# Matching charge and fit on a mixed helix-and-strand surface: a minibinder against a plasmid stabilization protein

The target is a plasmid stabilization protein from Hyphomicrobiales; the sequence used may be one domain of it. Its chosen site poses a mixed problem. Greasy and aromatic side chains lie close to several acidic ones, with basic residues around them, and a short stretch of strand adds exposed backbone. A binder must cover the greasy part while giving each nearby charge a suitable partner. Every structure and outcome below was computed, and no experiment has yet checked any of them.

Target sequence: MRVFVTDAAWDDMLDIVRTVARDNPQRADTFLDELYDACRDIGRFPLASPPLPDRPAAGIRRKVHGNYLIFYRLQAGTVEILRLVHGARDYERLLFPEG

Starting binder, a 90-residue minibinder: MEEEEERALPKLIIKMAFRMLSLIPVNFLDEDSSEEDREFFRILVRQLRRLVRYLSETMSKEEVRRLLEREAEKEGKPPEFLRVIEIVFQ

The two are predicted to dock like this:
């Protein structure tokens, strides 16, 4: 399935690897590849993760990659990568800004 | 630490741009591509140009293009990939 990464998701990915690079530039390089590959793998197995239990009607699904969550939805035969966020973060406002 | 981070960020952005390019369907240049494929391609080009503009504070567009072409050659990307790079920099 085709994978489309939103501007917000690319910005999330850049922010994540920039933060890693402050402590370990080599790790930032390999982690960028890991996050990218994790996003592409969703296109191979788009139904592997169930819809979010709290908001199933939104059709948003969550893949876990280490300490990070990759939020996506399926739309017209395309996987849309919405956000990448640290698992300790309150992601609800990012995904559902009041409605 | 700061000097190493400062040098690493442009390389990370080039790598990210290269990964964006790698999401483009290999058949996007086909004469019978669908309107959906053309819209997807247009969005990707816009996203790539955004990253290129970010880098323009530290290197010329020509240098960015050459780095992307070098990465494509190193990973053995097909000719369609180089044509996408050309379009991004038009």
């Amino acid at each position: 399935m085709r994978v489309f990464v939103t501007d917000a998701a690319w910005d999330d990915m850049l922010d994540i690897v920039r933060t890693v690079a402050r402590d370990n530039p080599q790790r930032a390089d390999t982690f960028l590849d890991e996050l990218y590959d994790a996003c592409r793998d969703i296109g191979r197995f788009p139904l592997a993760s169930p819809p979010l239990p709290d908001r199933p009607a939104a059709g948003i699904r969550r893949k876990v990659h280490g300490n990070y969550l990759i939020f996506y939805r399926l739309q017209a035969g395309t996987v849309e990568i919405l956000r990448l966020v640290h698992g300790a973060r309150d992601y609800e406002r990012l995904l559902f800004p009041e409605g | 630490m700061e000097e190493e981070e400062e040098r690493a960020l442009p390389k990370l952005i080039i790598k990210m741009a290269f990964r964006m390019l790698s999401l483009i369907p290999v058949n996007f240049l086909d004469e019978d591509s669908s309107e959906e494929d053309r819209e997807f391609f247009r969005i990707l080009v816009r996203q790539l140009r955004r990253l290129v503009r970010y880098l323009s504070e530290t290197m010329s567009k020509e240098e960015v293009r050459r780095l992307l072409e070098r990465e494509a050659e190193k990973e053995g990307k097909p000719p369609e990939f180089l044509r996408v790079i050309e379009i991004v920099f038009q």

Two binder helices met the target. On helix 1, Leu12, Met16, Met20 and Leu23 covered a patch that included target Trp10, Leu32 and Ala28, while Lys15 and Arg19 formed salt bridges with target Asp29 and Asp33. On helix 3, Asp37 paired with target Arg2, Phe40 and Ile43 packed against target Phe4, and Arg46 and Arg50 paired with target Asp7 and Asp11. Between those two arginines, Gln47 hydrogen-bonded to target Asp7, Trp10 and the backbone of Val5. This design was the first current lead.

## Trial 1: F40L/I43T/R46T

This triple mutation on helix 3 was inferior by the score, so the current lead stayed. Leu40 still packed on target Arg2 and Phe4, and Thr43 still touched Phe4. Thr46, however, had no steady contact, where Arg46 had formed a salt bridge with target Asp7. Losing that charge pair probably contributed, though the three changes were not separated.

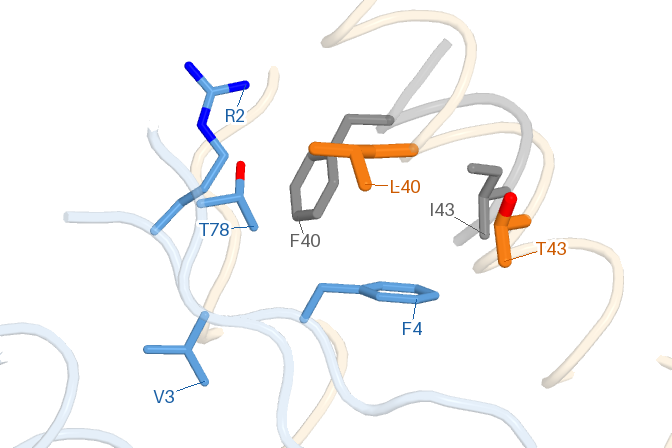
F40L and I43T beside target Arg2, Val3, Phe4 and Thr78, with the old side chains gray, the new ones orange and the target's residues blue. Each close-up shows one of several predicted models, with close polar atoms joined by dashes; the text goes by what most predictions agree on, which may be fewer bonds.

## Trial 2: S22D/F28Y/F40Y

Predicted binding was stronger with these three mutations, and the design became the current lead. Tyr40 kept the packing of Phe40 on target Arg2 and Phe4 and added a hydrogen bond to target Thr78. Tyr28, on helix 2, gained one to target Arg2. Asp22 sat only lightly against target Tyr36 and Arg40. A plausible reading is that the tyrosines added polar contacts without giving up aromatic bulk.

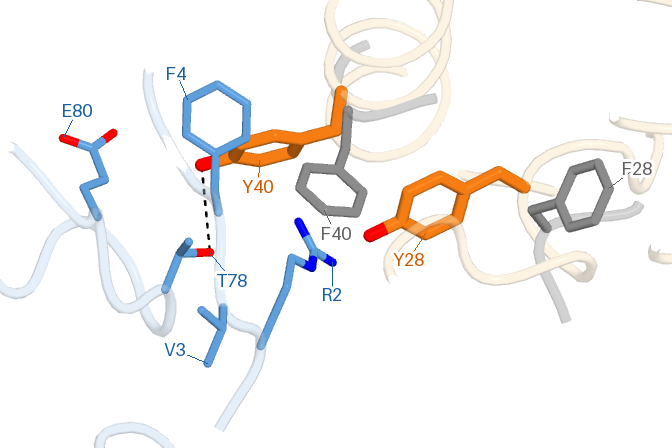
F40Y and F28Y beside target Arg2, Val3, Phe4, Thr78 and Glu80.

## Trial 3: E5M/I13A/E36D

The prediction put this design level with the current lead, which was kept. At the start of helix 1, Met5 lost the salt bridge of Glu5 with target Arg22. Ala13 made only light contact with target Leu14, where Ile13 had packed. Asp36 lost the slight contacts of Glu36 with target Arg2 and Ala76. These contacts may count for little, or gains and losses may have cancelled.

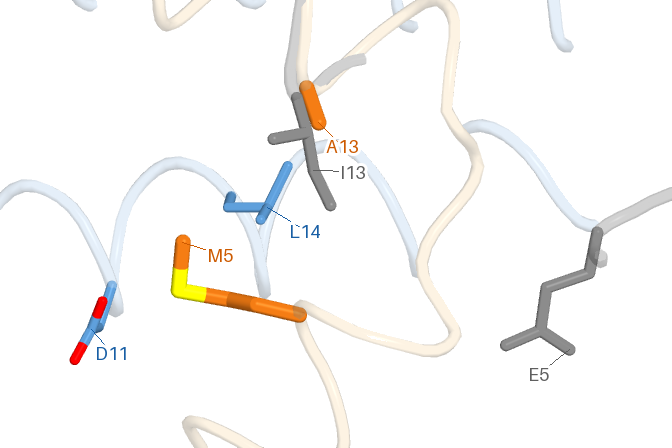
E5M and I13A near target Asp11 and Leu14, with the old binder laid onto the new pose.

## Trial 4: R19M/Y40V/R50K

This combination came out behind in the prediction, leaving the current lead in place. Met19 packed on target Leu32 and Tyr36 but lost the salt bridge of Arg19 with target Asp33, along with a hydrogen bond from the binder's backbone to Tyr36. Val40 kept Phe4 but lost Arg2 and Thr78. Lys50 retained the salt bridge with target Asp11. Met19 has no charge to offer Asp33, which probably hurt.

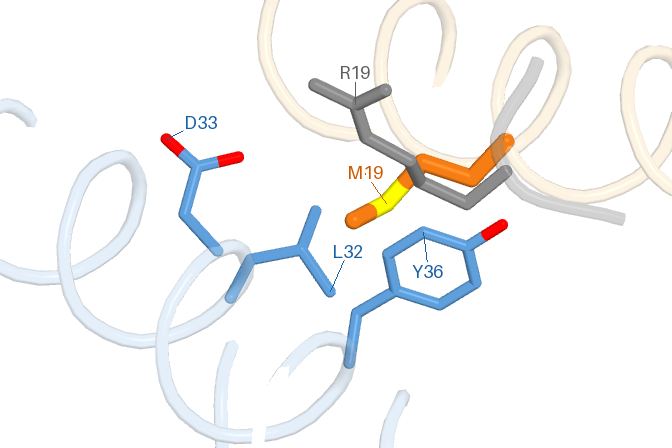
R19M beside target Leu32, Asp33 and Tyr36.

## Trial 5: L12K/E36M/Q47H

The trio was computed to be unfavorable and was not carried forward. Lys12 gained a salt bridge with target Asp29 and packed on target Ala21 and Ala28. Met36 made no steady contact. His47 kept its hydrogen bond to the backbone of target Val5 but lost the one to Asp7. The whole binder also shifted, and Lys15 no longer packed on Asp29. The new charge pair at position 12 apparently did not make up for the other changes.

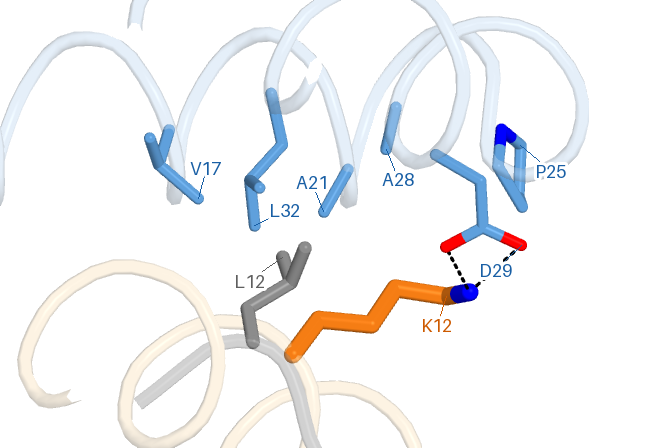
L12K beside target Val17, Ala21, Pro25, Ala28, Asp29 and Leu32.

## Trial 6: E4I/K15F/M16F

Here the predicted loss was large, and the current lead stood. Phe15 kept only packing on target Asp33, whereas Lys15 had formed salt bridges with both Asp29 and Asp33. Phe16 reached target Val17, Leu35 and Tyr36 but left Trp10 and Leu14. Ile4 lost a slight contact with target Pro25. An uncharged ring at position 15 cannot pair with two acids, a likely part of the cost.

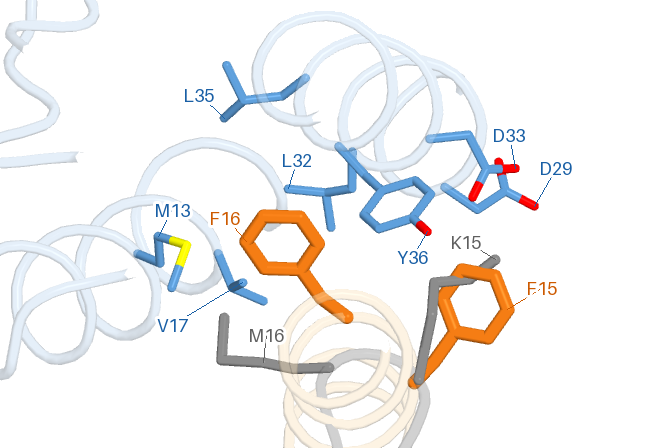
K15F and M16F beside target Met13, Val17, Asp29, Leu32, Asp33, Leu35 and Tyr36.

## Trial 7: E5D/R19H/Y28K

By the score this design was inferior, and the current lead did not change. His19 packed on target Leu32 and Tyr36 and hydrogen-bonded to Asp33, but the salt bridge of Arg19 was gone. Asp5 lost the pairing with target Arg22, and Lys28 lost the hydrogen bond that Tyr28 had made to Arg2. Histidine is often neutral, so it was probably a weaker partner for Asp33 than arginine.

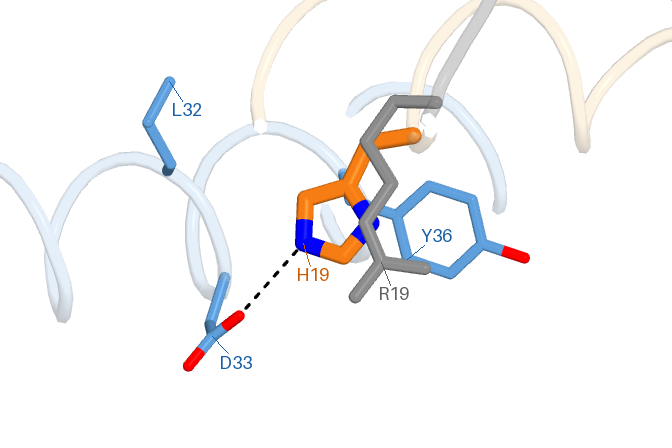
R19H beside target Leu32, Asp33 and Tyr36.

## Trial 8: L9N/I13A/I43Q

The new design came out ahead in the prediction and replaced the current lead. Asn9 made only light contact with target Arg18, where Leu9 had packed. Ala13 still packed on target Leu14, and Gln43 still packed on Phe4. Elsewhere, Leu12 gained packing on Arg18 and Gln47 a hydrogen bond to Trp10, while Glu5 lost target Arg22. This mixture does not clearly explain the gain, nor does it show which mutation mattered.

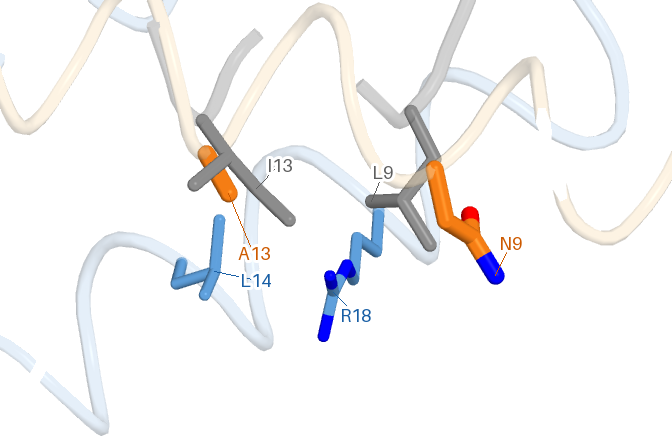
L9N and I13A beside target Leu14 and Arg18.

## Trial 9: M16L/D37E/K74E

Predicted binding was far weaker, so these mutations were dropped. Leu16 kept target Leu14 and Leu32 but lost Trp10. Glu37 lost the salt bridge of Asp37 with target Arg2 despite keeping the negative charge. Position 74 touched nothing before or after. The binder also shifted, and Lys15 lost its salt bridge with Asp33. The different size of Glu37 may have spoiled its pairing, but the trial does not isolate that effect.

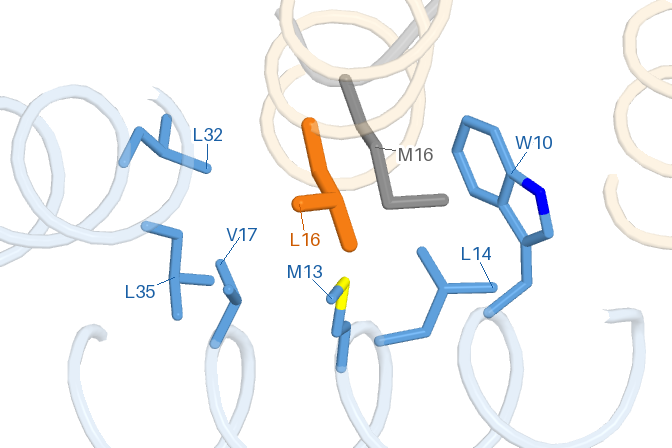
M16L beside target Trp10, Met13, Leu14, Val17, Leu32 and Leu35.

## Trial 10: M20I/E36D/D37R

These mutations gave a predicted loss, and the current lead held. Ile20 still packed on target Trp10. Asp36 formed a new salt bridge with target Arg2, but Arg37, in place of Asp37, made only slight contact there. Leu23 lost Trp10, and Arg46 lost its salt bridge with Asp7. Putting a positive charge at position 37, near Arg2, was probably unhelpful even with Asp36 close by.

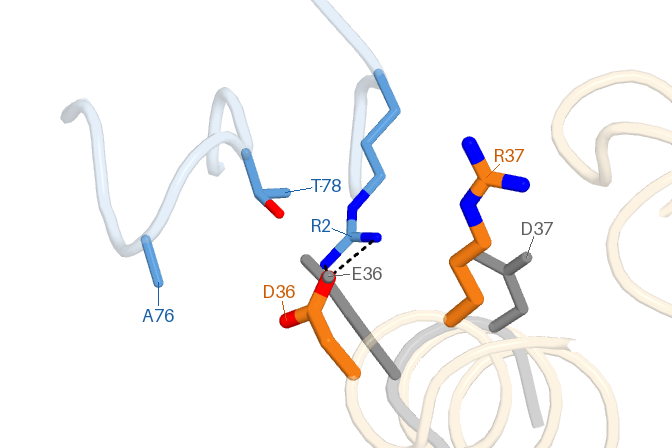
E36D and D37R beside target Arg2, Ala76 and Thr78.

## Trial 11: A13Q/D22A/Q43N

This set was far inferior by the score and went no further. Yet the contacts at the mutated positions hardly changed: Gln13 packed on target Leu14, Ala22 lay lightly against Tyr36, and Asn43 packed on Phe4. Tyr40 gained packing on target Val3, while Arg50 lost its packing on Asp7. The contacts do not account for so large a drop.

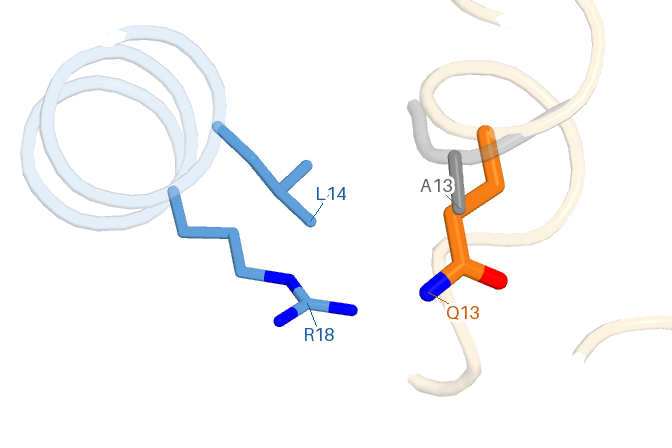
A13Q beside target Leu14 and Arg18.

## Trial 12: D22N/D37L/R46E

The combination was computed to be strongly unfavorable, and the current lead remained. Leu37 packed on target Arg2 but could not replace the salt bridge of Asp37. Glu46 made no steady contact, whereas Arg46 had paired with target Asp7. Asn22 kept the light touch on Tyr36. Two charge pairs were lost, and Glu46 probably also brought repulsion near Asp7.

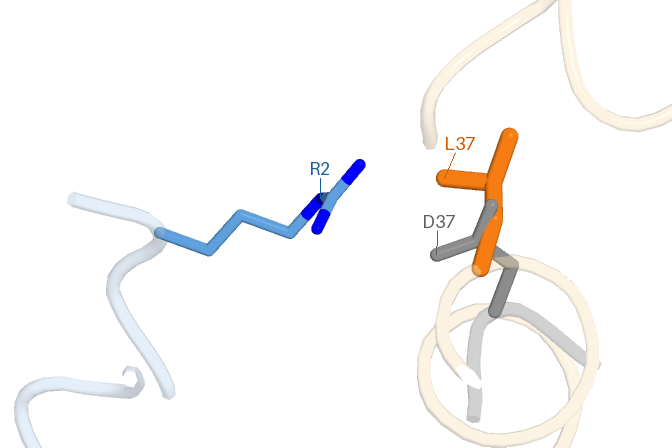
D37L beside target Arg2.

## Trial 13: M16V/D37E/K74E

A large predicted loss followed, with no change of lead. Val16 packed on target Met13, Leu14, Val17 and Leu32 but not Trp10, which Met16 had covered. Glu37 again failed to pair with target Arg2, and position 74 again made no contact. Lys15 lost its salt bridge with Asp33. Valine's shorter side chain may explain the loss of Trp10; its share of the overall drop is unknown.

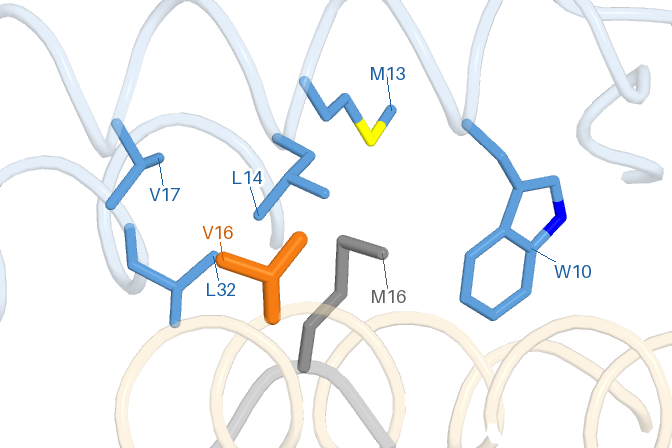
M16V beside target Trp10, Met13, Leu14, Val17 and Leu32.

## Trial 14: D37N/Q43M/R50F

This design fell far behind in the prediction, and the current lead was retained. The model could not place the binder reliably, so the new contacts of Asn37, Met43 and Phe50 cannot be read. In the current lead, Asp37 paired with target Arg2, Gln43 packed on Phe4, and Arg50 paired with Asp7 and Asp11. Removing both charged side chains probably weakened the match to the site.

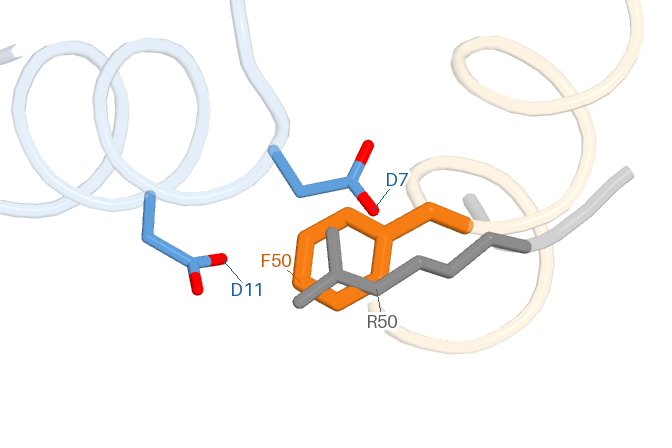
R50F beside target Asp7 and Asp11.

## Trial 15: N9L/L23I/E63K

The score placed this trio far below the current lead, which stayed. Leu9 packed on target Leu14 and Arg18, more contact than Asn9 had made. Ile23 kept Trp10 and Tyr36 but lost Arg40. Lys63, like Glu63, touched nothing. Glu5 regained its salt bridge with target Arg22, while Gln47 lost its hydrogen bond to Trp10. These mixed changes do not explain the size of the loss.

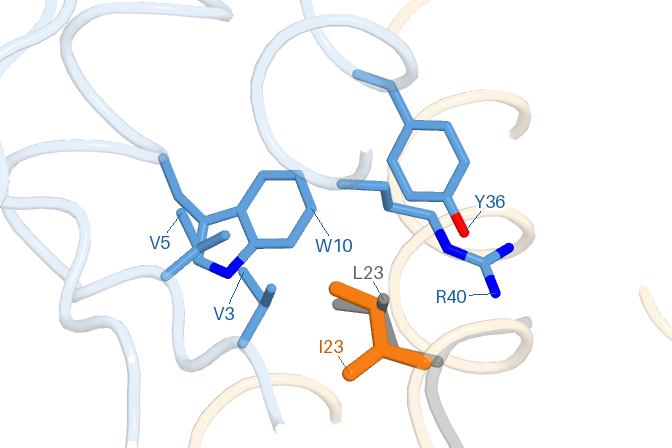
L23I beside target Val3, Val5, Trp10, Tyr36 and Arg40.

## Trial 16: L12F/D22N/Y54R

Much weaker binding was predicted here, and the mutations were rejected. Phe12 packed on target Val17, Ala21 and Ala28 but lost Arg18. Arg54 formed a salt bridge with target Asp11, giving up the packing and hydrogen bond of Tyr54 on Arg18. Asn22 changed little. Arg46 and Arg50 both lost contact with Asp7. Another positive charge near Arg18 may have been a poor exchange for tyrosine.

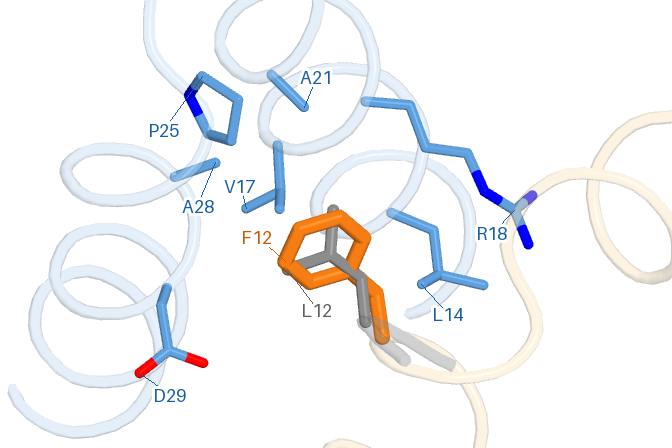
L12F beside target Leu14, Val17, Arg18, Ala21, Pro25, Ala28 and Asp29.

## The best design

The lead from trial 8 remained the best. It carried L9N, I13A, S22D, F28Y, F40Y and I43Q, and its predicted gain over the starting design was large.

Final binder: MEEEEERANPKLAIKMAFRMLDLIPVNYLDEDSSEEDREYFRQLVRQLRRLVRYLSETMSKEEVRRLLEREAEKEGKPPEFLRVIEIVFQ

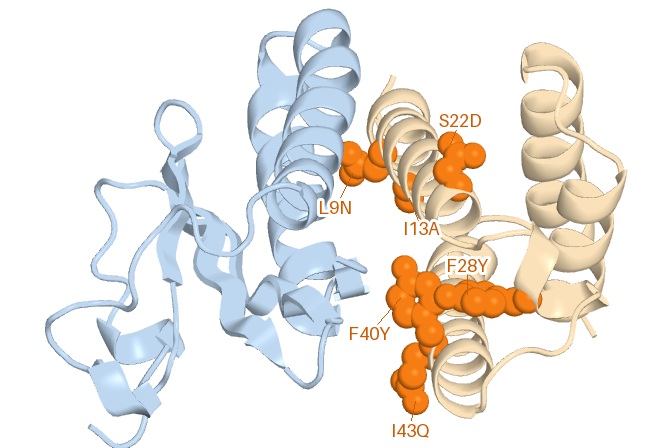
The whole final complex, with the target pale blue, the binder pale orange and the side chains that differ from the start shown as orange spheres.

## What this target wants from a binder

The predictions favor a binder with a greasy strip and well-placed charges on helix 1, and a mostly polar, charged face on helix 3. Since mutations were tried in threes, each lesson about a single position is tentative.

On helix 1, keep Lys15 and Arg19 facing target Asp29 and Asp33; their uncharged replacements, and histidine at 19, all came in losing trials. Keep Met16 as well: phenylalanine, leucine and valine each lost target Trp10. Leucine suits positions 12 and 23 better than the few alternatives tried, and alanine at 13 is well tolerated.

On helix 3, Asp37 fits target Arg2, and neither glutamate, leucine nor arginine reproduced its salt bridge. Tyrosine at 40 offers both packing and hydrogen bonding. Gln43 and Gln47 are worth keeping, as are Arg46 and Arg50 opposite Asp7 and Asp11. Lysine at 50 kept a salt bridge, but only within a losing combination.

Avoid removing or reversing these charges, and do not assume that more contact, or one new salt bridge, will repay a disturbed fit.